User: The target is the late competence development protein ComFB from Eubacteriales: MEVILKNVMEQMVLQKLDETIDKLGCCKCDKCRMDIASYALNRLPPKYVATYEGEVYSKLDTLSLQYETDLLNELYQAAQVVTQNPRHKVS
The starting binder is an antibody Fv: VH: QVQLVQSGAEVKKPGASVKVSCKASGYTFSKYAMHWVRQAPGQGLEWMGRIVPFVDDAKYAPRLQDRVTMTRDTSTSTVYMELSSLRSEDTAVYYCARGSRGGSLQYWGQGTTVTVSS VL: DVVMTQSPLSLPVTLGQPASISCKSSQSLVDLFGDTYLHWFQQRPGQSPRRLIYKVSNRDSGVPDRFSGSGSGTDFTLKISRVEAEDVGVYYCMQDARRPLTFGQGTRLEIK

Backbone model:
Amino acid sequence: MEVILKNVMEQMVLQKLDETIDKLGCCKCDKCRMDIASYALNRLPPKYVATYEGEVYSKLDTLSLQYETDLLNELYQAAQVVTQNPRHKVS
Amino acid sequence: QVQLVQSGAEVKKPGASVKVSCKASGYTFSKYAMHWVRQAPGQGLEWMGRIVPFVDDAKYAPRLQDRVTMTRDTSTSTVYMELSSLRSEDTAVYYCARGSRGGSLQYWGQGTTVTVSS
Amino acid sequence: DVVMTQSPLSLPVTLGQPASISCKSSQSLVDLFGDTYLHWFQQRPGQSPRRLIYKVSNRDSGVPDRFSGSGSGTDFTLKISRVEAEDVGVYYCMQDARRPLTFGQGTRLEIK
């Protein structure tokens, strides 16, 4: 089993986005979801873990409560940007 | 100069509700979670819950979840905590406290005394 | 819930002498990245709590350097190198690694 390098914020951002997307008042298509996630991820500190593949999932629940607040703030801001500039077609 | 200014003392009968306000200034209101912590006379500190103001997202301590509601008014930079079905055990000083990136509860309000008596 | 246990609960100290307060958590407070979410608060008589130390060992702005924190995993210590009269009050440890946020029982520091 190989050691992997993973930015666990990717899974956290996508999970929190899907939990809250109805409150954000934005388009829910896959492209808009990815645009929102990418804007938020670029504004959040990355959290890389070097671990064995199976252990990543067991460790995701140990992120601190303050990162949850930062995630929500960045997702809201990202949703506002994407709503004003939708990119349903990508070049 | 972060400031958290709370509403005044309240006296309530059992079974009533109380709503305490916390007006924030000196920072961008939407960027930080607001927590509520209470302290019964002569006792320690109990976390009640927190609200993230910009999405109106509140999470509560399981012991209080059925009786507590946290809301906010972004136009006045104010959060509210409402506790219903009051009991004498709810007599306490109620604090609002702001989160930070370095950890929760960095800045505290002055406290609001709520007395529940028959 | 993560249980936070402080000792001692009462701490009489001679002015100018050191003081030490222990806090133990029922679970590790370390996240995936090695950050530890243990904080210390001071409550002077009649006042709101004040955060002294965040993430084990970082002093908040305006906190005197006679206060220091240390520890790892589940075992933590707050030290006051030379107790002053203004240090009288109750000290709490708190964790915000897991919901609900939980506090220790408090340690009452008194000048004897």
């Amino acid at each position: 089993m190989e050691v992997i390098l993973k930015n666990v914020m990717e899974q956290m951002v996508l999970q929190k986005l899907d939990e809250t997307i109805d409150k954000l008042g934005c388009c829910k298509c896959d492209k808009c979801r990815m645009d929102i996630a990418s804007y938020a991820l670029n504004r959040l500190p990355p959290k890389y873990v070097a671990t064995y593949e199976g252990e990543v999932y067991s460790k995701l629940d140990t992120l601190s409560l303050q990162y949850e607040t930062d995630l929500l703030n960045e997702l809201y801001q990202a949703a506002q940007v994407v709503t004003q500039n939708p990119r349903h077609k990508v070049s | 100069q972060v400031q958290l200014v709370q509403s005044g003392a309240e006296v309530k009968k059992p079974g009533a509700s109380v709503k305490v306000s916390c007006k924030a200034s000196g920072y961008t209101f939407s960027k930080y979670a607001m927590h509520w912590v209470r302290q019964a006379p002569g006792q320690g500190l109990e976390w009640m819950g927190r609200i993230v103001p910009f999405v109106d997202d509140a999470k509560y301590a399981p012991r209080l979840q059925d009786r507590v509601t946290m809301t906010r008014d972004t136009s006045t930079s104010t959060v509210y905590m409402e506790l219903s079905s009051l009991r004498s055990e709810d007599t306490a000083v109620y604090y609002c406290a702001r989160g930070s990136r370095g950890g929760s509860l960095q800045y505290w309000g002055q406290g609001t005394t709520v007395t529940v008596s028959s | 819930d993560v249980v936070m246990t402080q000792s001692p609960l009462s701490l009489p100290v001679t002015l100018g002498q050191p003081a030490s307060i222990s806090c133990k958590s029922s679970q590790s407070l370390v996240d995936l990245f090695g950050d530890t979410y243990l904080h210390w608060f001071q409550q002077r008589p009649g006042q709101s709590p004040r955060r002294l130390i965040y993430k084990v060992s970082n002093r908040d702005s305006g906190v005197p350097d006679r206060f220091s924190g240390s520890g790892s995993g589940t075992d933590f210590t707050l030290k006051i190198s030379r107790v002053e009269a203004e240090d009288v009050g109750v000290y709490y440890c708190m964790q915000d690694a897991r919901r609900p946020l939980t506090f220790g029982q408090g340690t009452r520091l008194e000048i004897k």
Where does it sit?

Reply: Every structure and outcome here is a computed prediction, with no assay behind it. Numbering runs sequentially along each chain; binder residues are marked heavy or light, and unmarked ones are the target's.

The heavy chain lies against helical Thr69, Leu72, Asn73 and Tyr76, with salt bridges to Glu68 and Lys23. The light chain covers Ser64, Leu65 and a patch around Val8 and Lys47.

User: The first variant changes light Tyr37 to Leu, light Arg98 to Asn and light Leu101 to Ile. The originals, respectively, rest on Ser64, graze Thr62 and rest on Leu65. Does this reduce binding to the target?

Reply: No, predicted binding holds. Both aliphatic replacements keep the packing, while light Asn98 has no stable contact and light Arg99 loses its salt bridge to Glu68. The start remains the running best.

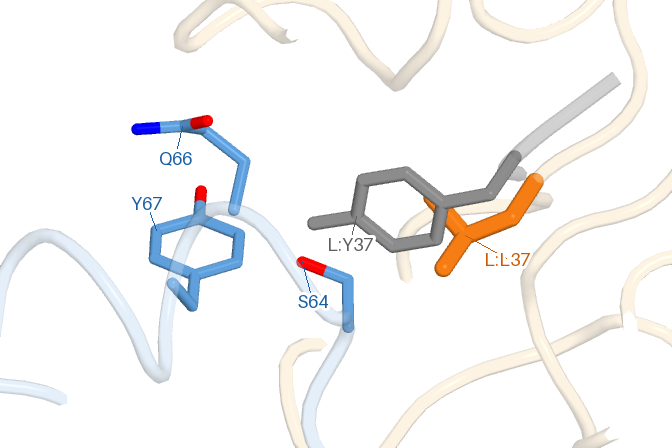
Light Tyr37 to Leu near Ser64, Gln66 and Tyr67, with the old side chain gray, the new orange and target residues blue. Throughout, dashed lines are the polar contacts of just the one model drawn; only those that persist from model to model count as bonds in the text.

User: Next come heavy Ser30 to Thr, light Leu32 to Ser and light Tyr37 to Leu. Heavy Ser30 grazes Asn73, and light Leu32 lies against Val8 and Lys59. Does this do anything to binding at all?

Reply: Not really, it is predicted to be neutral and is not kept. Light Ser32 hydrogen-bonds to the Thr62 backbone, perhaps offsetting lost packing, and light Leu37 only brushes Ser64.

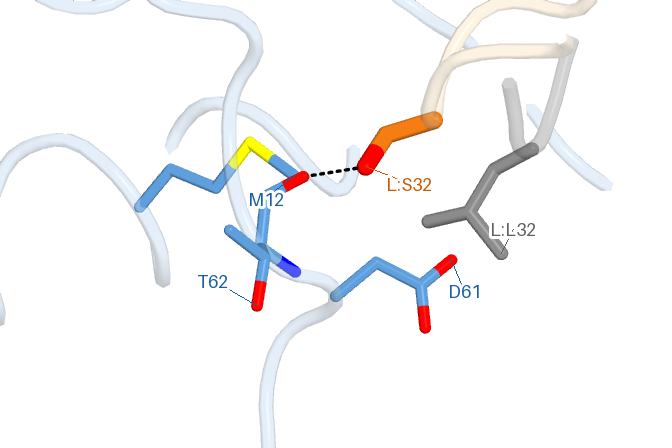
Light Leu32 to Ser near Met12, Asp61 and Thr62, with the old binder laid onto the new pose.

User: Light Leu32 to Ser returns with heavy Phe54 to Gly, heavy Gly99 to Asn and light Asp96 to Leu. Heavy Phe54 covers Asn73 and Tyr76, heavy Gly99 has no stable contact, and light Asp96 skims Ser64 and Leu65. Does this sacrifice binding strength?

Reply: No, predicted strength improves, making this the running best. Light Ser32 hydrogen-bonds to Thr62 and the Lys59 backbone, and light Leu96 packs against Gln66. Heavy Gly54 and heavy Asn99 touch only faintly, but heavy Arg101 gains Glu74 and the Arg43 backbone. Both CDR3 loops may sit better, though no single substitution can be credited.

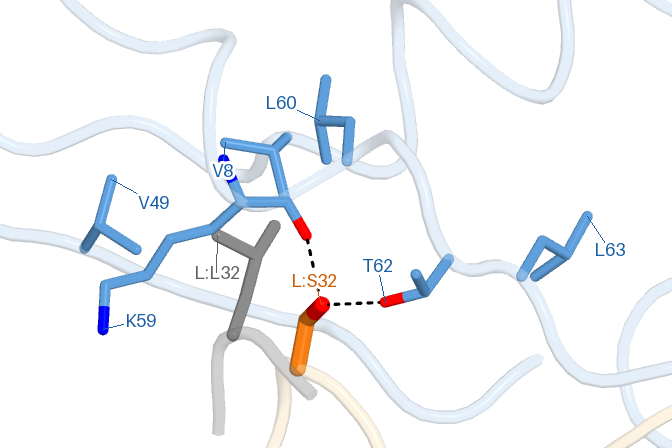
Light Leu32 to Ser near Val8, Lys59 and Thr62.

User: Now take heavy Asn99 to Leu, heavy Ser104 to Gly, light Phe33 to Leu and light Ala97 to Leu. In order, the originals brush Gln66, Thr69 and Asp70; hydrogen-bond to Gln66; cover Val8, Met12 and Lys47; and skim Ser64 and Leu65. Does this reduce binding?

Reply: No, modelled binding holds, and the running best stays. Heavy Leu99 packs against Gln66 and Thr69, and light Leu97 makes a backbone bond with Leu65. Losing the serine's side-chain bond and heavy Arg50's bond to Thr69 may cancel those gains.

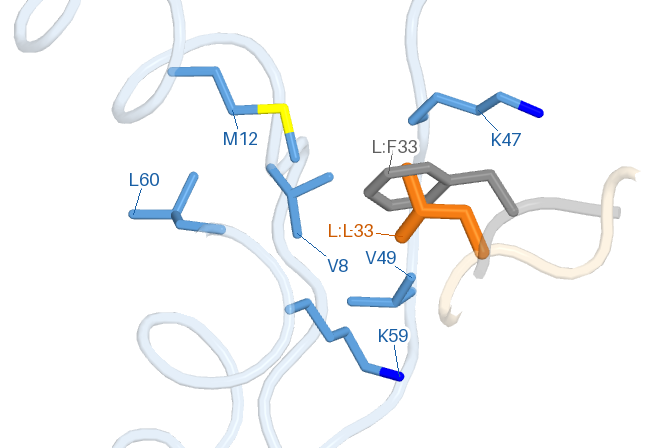
Light Phe33 to Leu near Val8, Met12 and Lys47.

User: What about heavy Tyr32 to Thr, heavy Arg50 to Ile, heavy Val52 to Asn and heavy Ser104 to Glu? The tyrosine grazes Asn73, the arginine bonds to Glu68 and Thr69, the valine meets Leu72, and the serine bonds to Gln66. Do they do anything to binding?

Reply: Yes, they weaken it in the prediction and are dropped. Heavy Ile50 cannot make the arginine's polar bonds, heavy Glu104 merely packs against Gln66, and heavy Arg101 loses its Arg43 bond and Glu74 packing. The cost may lie partly in a disturbed heavy CDR3.

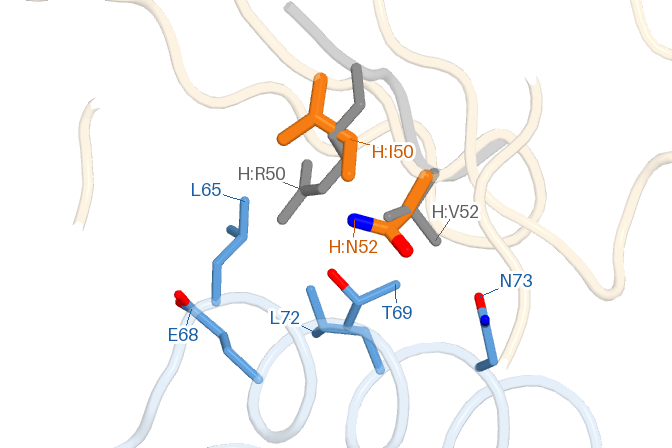
Heavy Val52 to Asn and heavy Arg50 to Ile near Glu68, Thr69 and Leu72.

User: Does heavy Arg50 to Thr, with light Asp31 to Thr, sacrifice strength? That aspartate just reaches Thr62.

Reply: No, computed strength is preserved, though the running best stays. The Glu68 salt bridge goes, while light Thr31 meets Tyr67 and heavy Ala33 meets Thr69. The bridge therefore seems dispensable, at least when other contacts form.

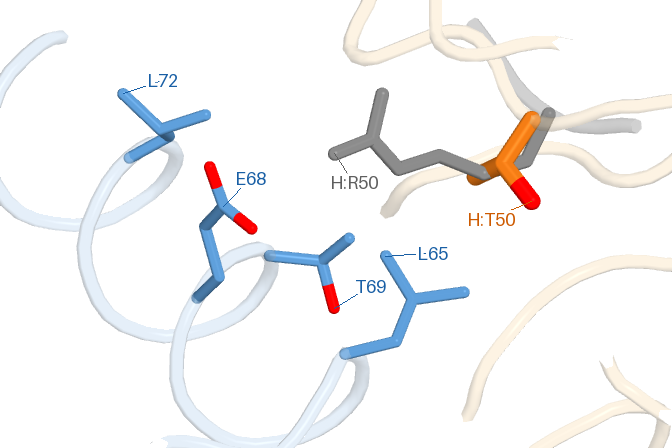
Heavy Arg50 to Thr near Leu65, Glu68 and Thr69.

User: Heavy Ser30 rests on Tyr76, and light Tyr37 on Ser64 and Gln66. Does changing heavy Ser30 to Ile and light Tyr37 to His reduce binding?

Reply: Yes, it reduces predicted binding. Heavy Ile30 keeps Tyr76, but light His37 loses Gln66. Heavy Gly102 also loses its Asp70 bond and heavy Arg101 its Glu74 packing, so the harm may be indirect.

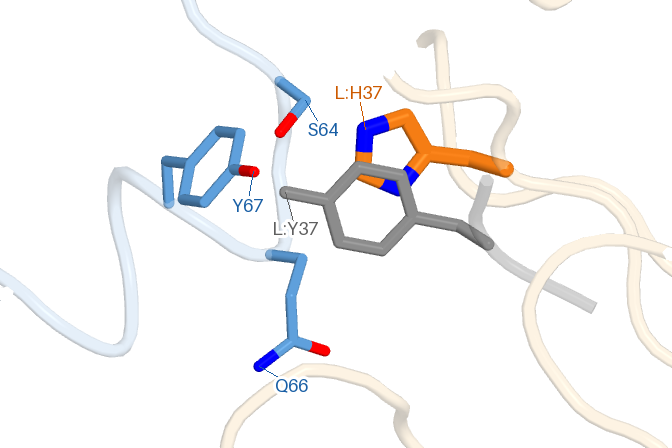
Light Tyr37 to His near Ser64, Gln66 and Tyr67.

User: Do heavy Gly54 to Asp, heavy Asn99 to Ser and light Ala97 to Gly do anything at all? The originals make only glancing contacts, around Tyr76, Gln66 and Leu65 respectively.

Reply: Yes, they weaken predicted binding. This variant cannot be placed reliably on the target, so contacts offer no explanation.

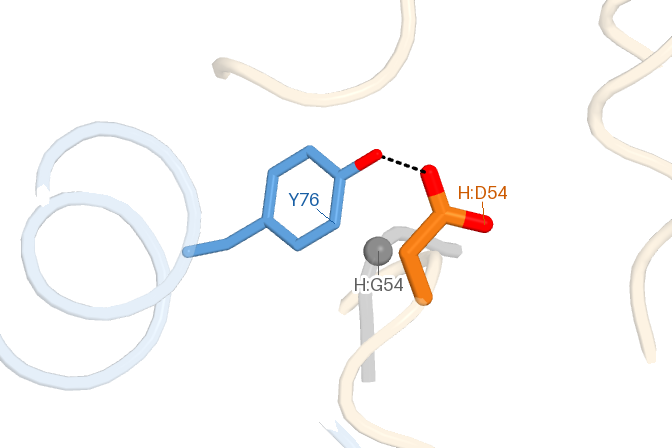
Heavy Gly54 to Asp near Tyr76.

User: Next are heavy Tyr32 to Leu, heavy Gly102 to Thr, heavy Gly103 to Phe and light Ser32 to Arg. The tyrosine grazes Asn73, the glycine backbones bond to Asp70 and Gln66, and the serine bonds to Lys59 and Thr62. Is strength sacrificed?

Reply: Yes, modelled strength is sacrificed. Light Arg32 keeps the serine's contacts, but heavy Thr102 lets go of Asp70 and heavy Phe103 trades its Gln66 bond for packing. These larger side chains may keep the loop's backbone from approaching.

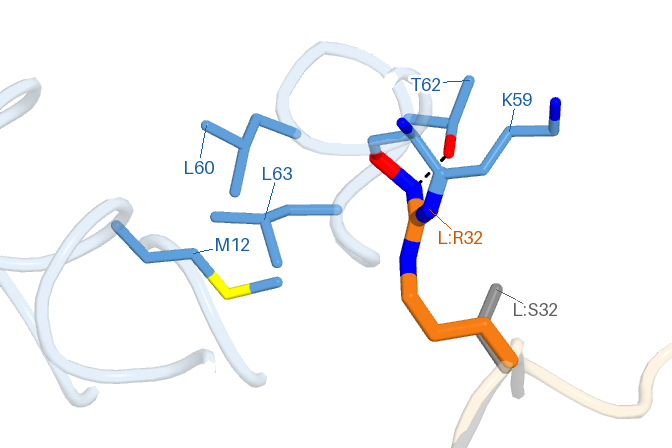
Light Ser32 to Arg near Lys59, Leu60 and Thr62.

User: Does changing heavy Gly103 to Thr and heavy Ser104 to Gly reduce binding? Both originals hydrogen-bond to Gln66.

Reply: No, it increases predicted binding, giving a new running best. Heavy Thr103 only brushes Gln66, but heavy Gly104 keeps its backbone bond, heavy Asn99 gains a bond to Gln66, and light Phe33 reaches Tyr67. Shifting the flexible glycine may let the loop settle better.

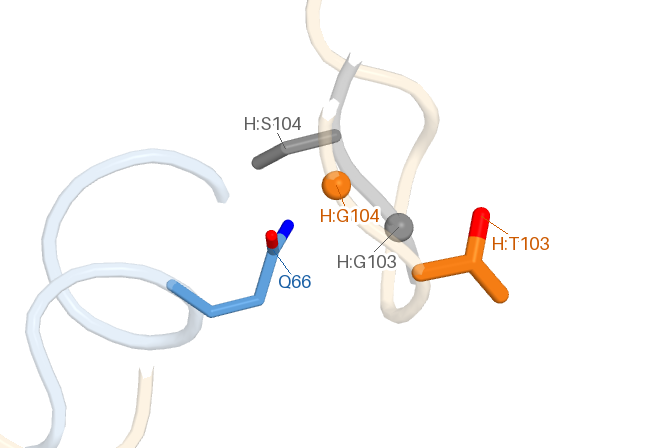
Heavy Ser104 to Gly and heavy Gly103 to Thr near Gln66.

User: Consider heavy Lys31 to Asn, light Ala97 to Lys and light Leu101 to Ala. The old lysine rests on Gln77, the alanine skims Ser64 and Leu65, and the leucine lies against Leu65. Does this do anything to binding?

Reply: Yes, it strengthens computed binding and becomes the running best. Heavy Asn31 keeps Gln77, light Lys97 pairs backbone to backbone with Leu65, and light Ala101 hardly reaches Leu65. Heavy Arg50 adds packing against Thr69. The backbone pairing may help, although it also appears in an earlier neutral variant.

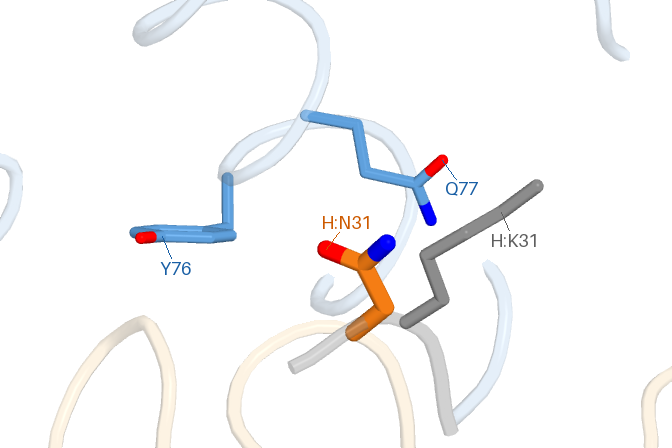
Heavy Lys31 to Asn near Tyr76 and Gln77.

User: Light Phe33 now covers Met9, Lys47 and Tyr67, and light Arg99 grazes Leu65. Do light Phe33 to Leu and light Arg99 to Ala sacrifice strength?

Reply: No, predicted strength is preserved, but neither is kept. Light Leu33 reaches the same partners and light Ala99 packs against Leu65, so the aromatic ring appears unnecessary.

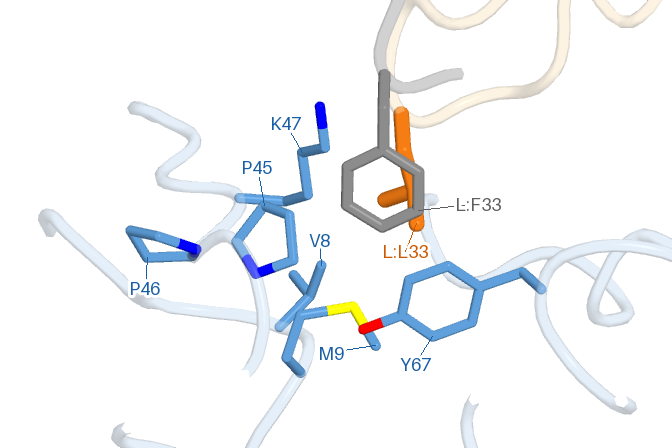
Light Phe33 to Leu near Met9, Lys47 and Tyr67.

User: Light Arg99 to Ala now joins heavy Ser30 to Thr, beside Tyr76, and light Tyr37 to Gln, beside Ser64 and Gln66. Does that reduce binding?

Reply: No, binding is expected to hold, leaving the running best unchanged. Heavy Thr30 keeps Tyr76, and light Gln37 keeps Gln66 while releasing Ser64, which suggests that contact is expendable.

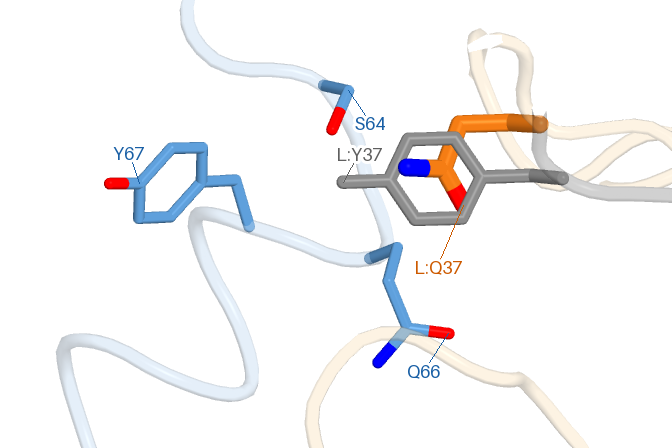
Light Tyr37 to Gln near Ser64, Gln66 and Tyr67.

User: Light Phe33 to Leu returns with heavy Asn31 to Gly and heavy Arg101 to Pro. The asparagine rests on Gln77; the arginine bonds to the Arg43 backbone, lies against Asp70 and salt-bridges Glu74. Does this do anything to binding?

Reply: Yes, it weakens modelled binding. Heavy Pro101 and heavy Gly31 make only faint contacts, and light Leu33 retains just Lys47. Losing the arginine is a likely cause, since proline offers the acidic patch no charge and constrains the loop, but it is not tested alone.

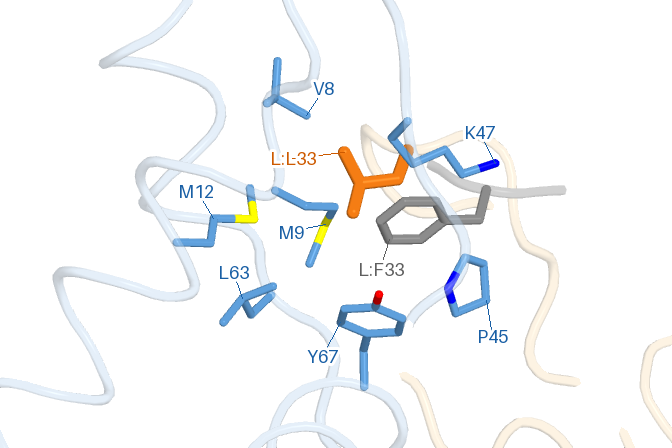
Light Phe33 to Leu near Met9, Met12, Lys47 and Tyr67.

User: Try heavy Asn31 to Lys, heavy Thr103 to Gly, light Phe33 to Asp and light Lys97 to Ala. These positions touch Gln77, Gln66, the Met9 patch and the Leu65 backbone respectively. Is strength sacrificed?

Reply: No, computed strength is preserved, and the running best stands. Light Asp33 keeps only Tyr67, but light Ala97 retains the backbone bond, which evidently needs no lysine. New Gln66 contacts from heavy Ser100 and light Leu96 may compensate.

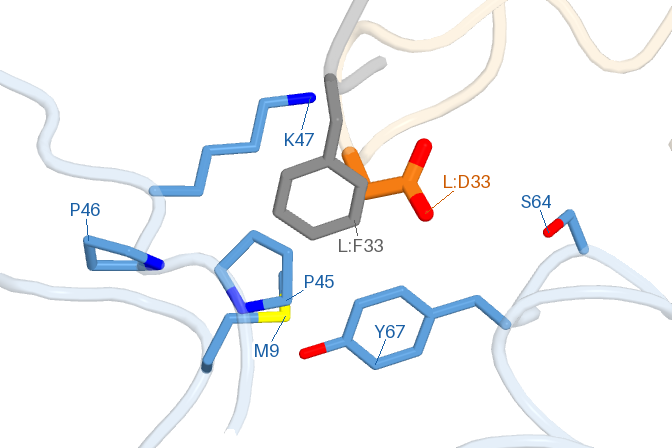
Light Phe33 to Asp near Met9, Lys47 and Tyr67.

User: Do light Tyr37 to Leu, light Leu96 to Gly and light Lys97 to Leu reduce binding? The tyrosine covers Ser64 and Gln66, the leucine touches Leu65 and pairs with the Gln66 backbone, and the lysine pairs with the Leu65 backbone.

Reply: No, predicted binding holds, without displacing the running best. Both backbone bonds survive, and light Leu97 picks up Ser64 as light Leu37 releases it. Main-chain pairing may matter more here than side-chain packing.

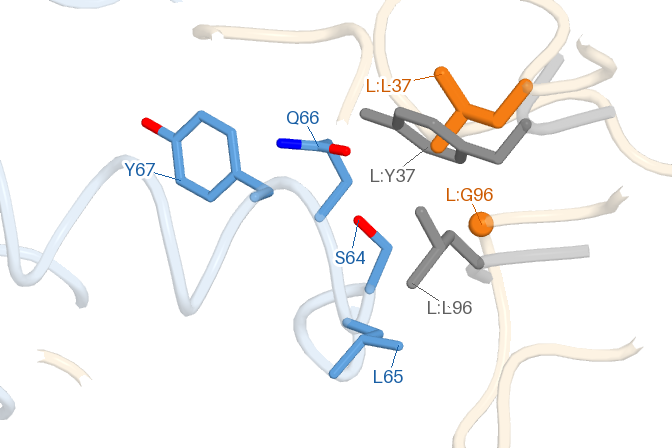
Light Leu96 to Gly and light Tyr37 to Leu near Ser64, Leu65 and Gln66.

User: At those same positions, take light Tyr37 to Thr, light Leu96 to Met and light Lys97 to Leu, plus heavy Val55 to Tyr. The valine touches Leu24 and Leu72. Does this do anything to binding?

Reply: Yes, it weakens it in the prediction. Heavy Tyr55 adds Thr20, Lys23 and Tyr76, yet heavy Asp57 loses Leu72 and light Thr37 scarcely reaches Ser64 or Gln66. The ring may crowd its neighbours, or the threonine may be too short.

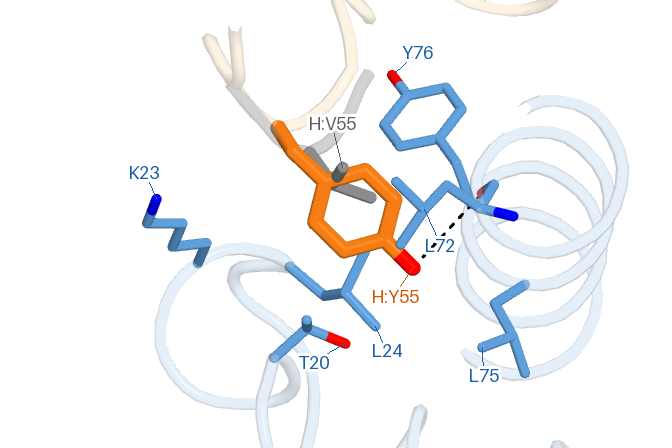
Heavy Val55 to Tyr near Lys23, Leu24, Leu72 and Tyr76.

User: Does heavy Asn31 to Lys, beside Gln77, with light Leu96 to Ser, beside Leu65 and Gln66, sacrifice strength?

Reply: Yes, a great deal of predicted strength is lost. Heavy Lys31 keeps Gln77. Light Ser96 keeps its backbone bond but not the Leu65 packing, and light Phe33 loses Met9 and Tyr67. Since heavy Lys31 and light Gly96 each appear in neutral variants, a poorly accommodated hydroxyl is a plausible cause, though the contacts do not explain so large a drop.

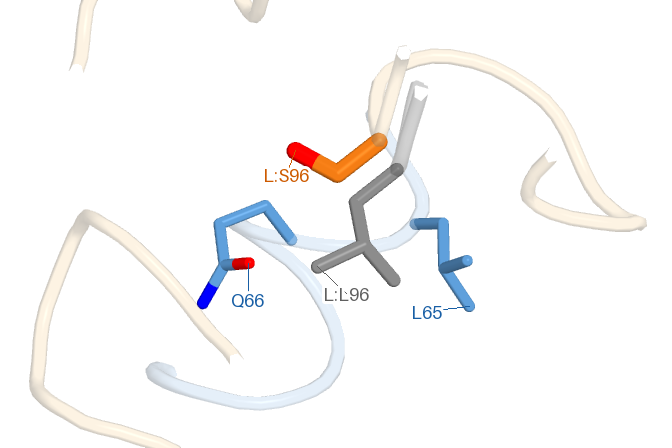
Light Leu96 to Ser near Leu65 and Gln66.

User: Which design is best overall?

Reply: It carries heavy Asn31, Gly54, Asn99, Thr103 and Gly104, with light Ser32, Leu96, Lys97 and Ala101. It is predicted to bind far better than the start, with moderate confidence in the interface.
Its sequence is: VH: QVQLVQSGAEVKKPGASVKVSCKASGYTFSNYAMHWVRQAPGQGLEWMGRIVPGVDDAKYAPRLQDRVTMTRDTSTSTVYMELSSLRSEDTAVYYCARNSRGTGLQYWGQGTTVTVSS VL: DVVMTQSPLSLPVTLGQPASISCKSSQSLVDSFGDTYLHWFQQRPGQSPRRLIYKVSNRDSGVPDRFSGSGSGTDFTLKISRVEAEDVGVYYCMQLKRRPATFGQGTRLEIK

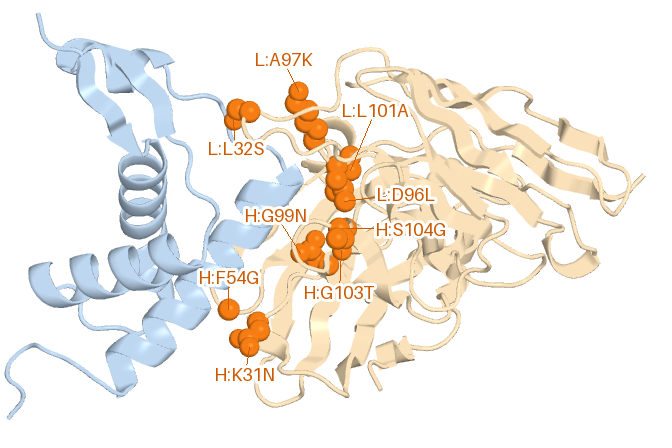
The final complex, with the target pale blue, the binder pale orange and side chains that differ from the start as orange spheres.

User: What does this target want from a binder?

Reply: The predictions favor hydrogen bonds around Leu65, Gln66 and Asp70, from the backbones of light 96 and 97, glycines at heavy 102 and 104, and an amide at heavy 99. They also favor arginine at heavy 101 for Glu74 and Arg43, leucine at light 96 against Leu65, and a compact hydrophobic side chain at heavy 55 against Leu24 and Leu72. Light 33 is permissive, light 37 accepts Tyr, Leu or Gln, and salt bridges to Glu68 look optional.

They disfavor variants with serine at light 96, histidine or threonine at light 37, tyrosine at heavy 55, or proline or added bulk that disrupts heavy CDR3's bonds. Because the substitutions come in groups, each of these preferences remains an inference.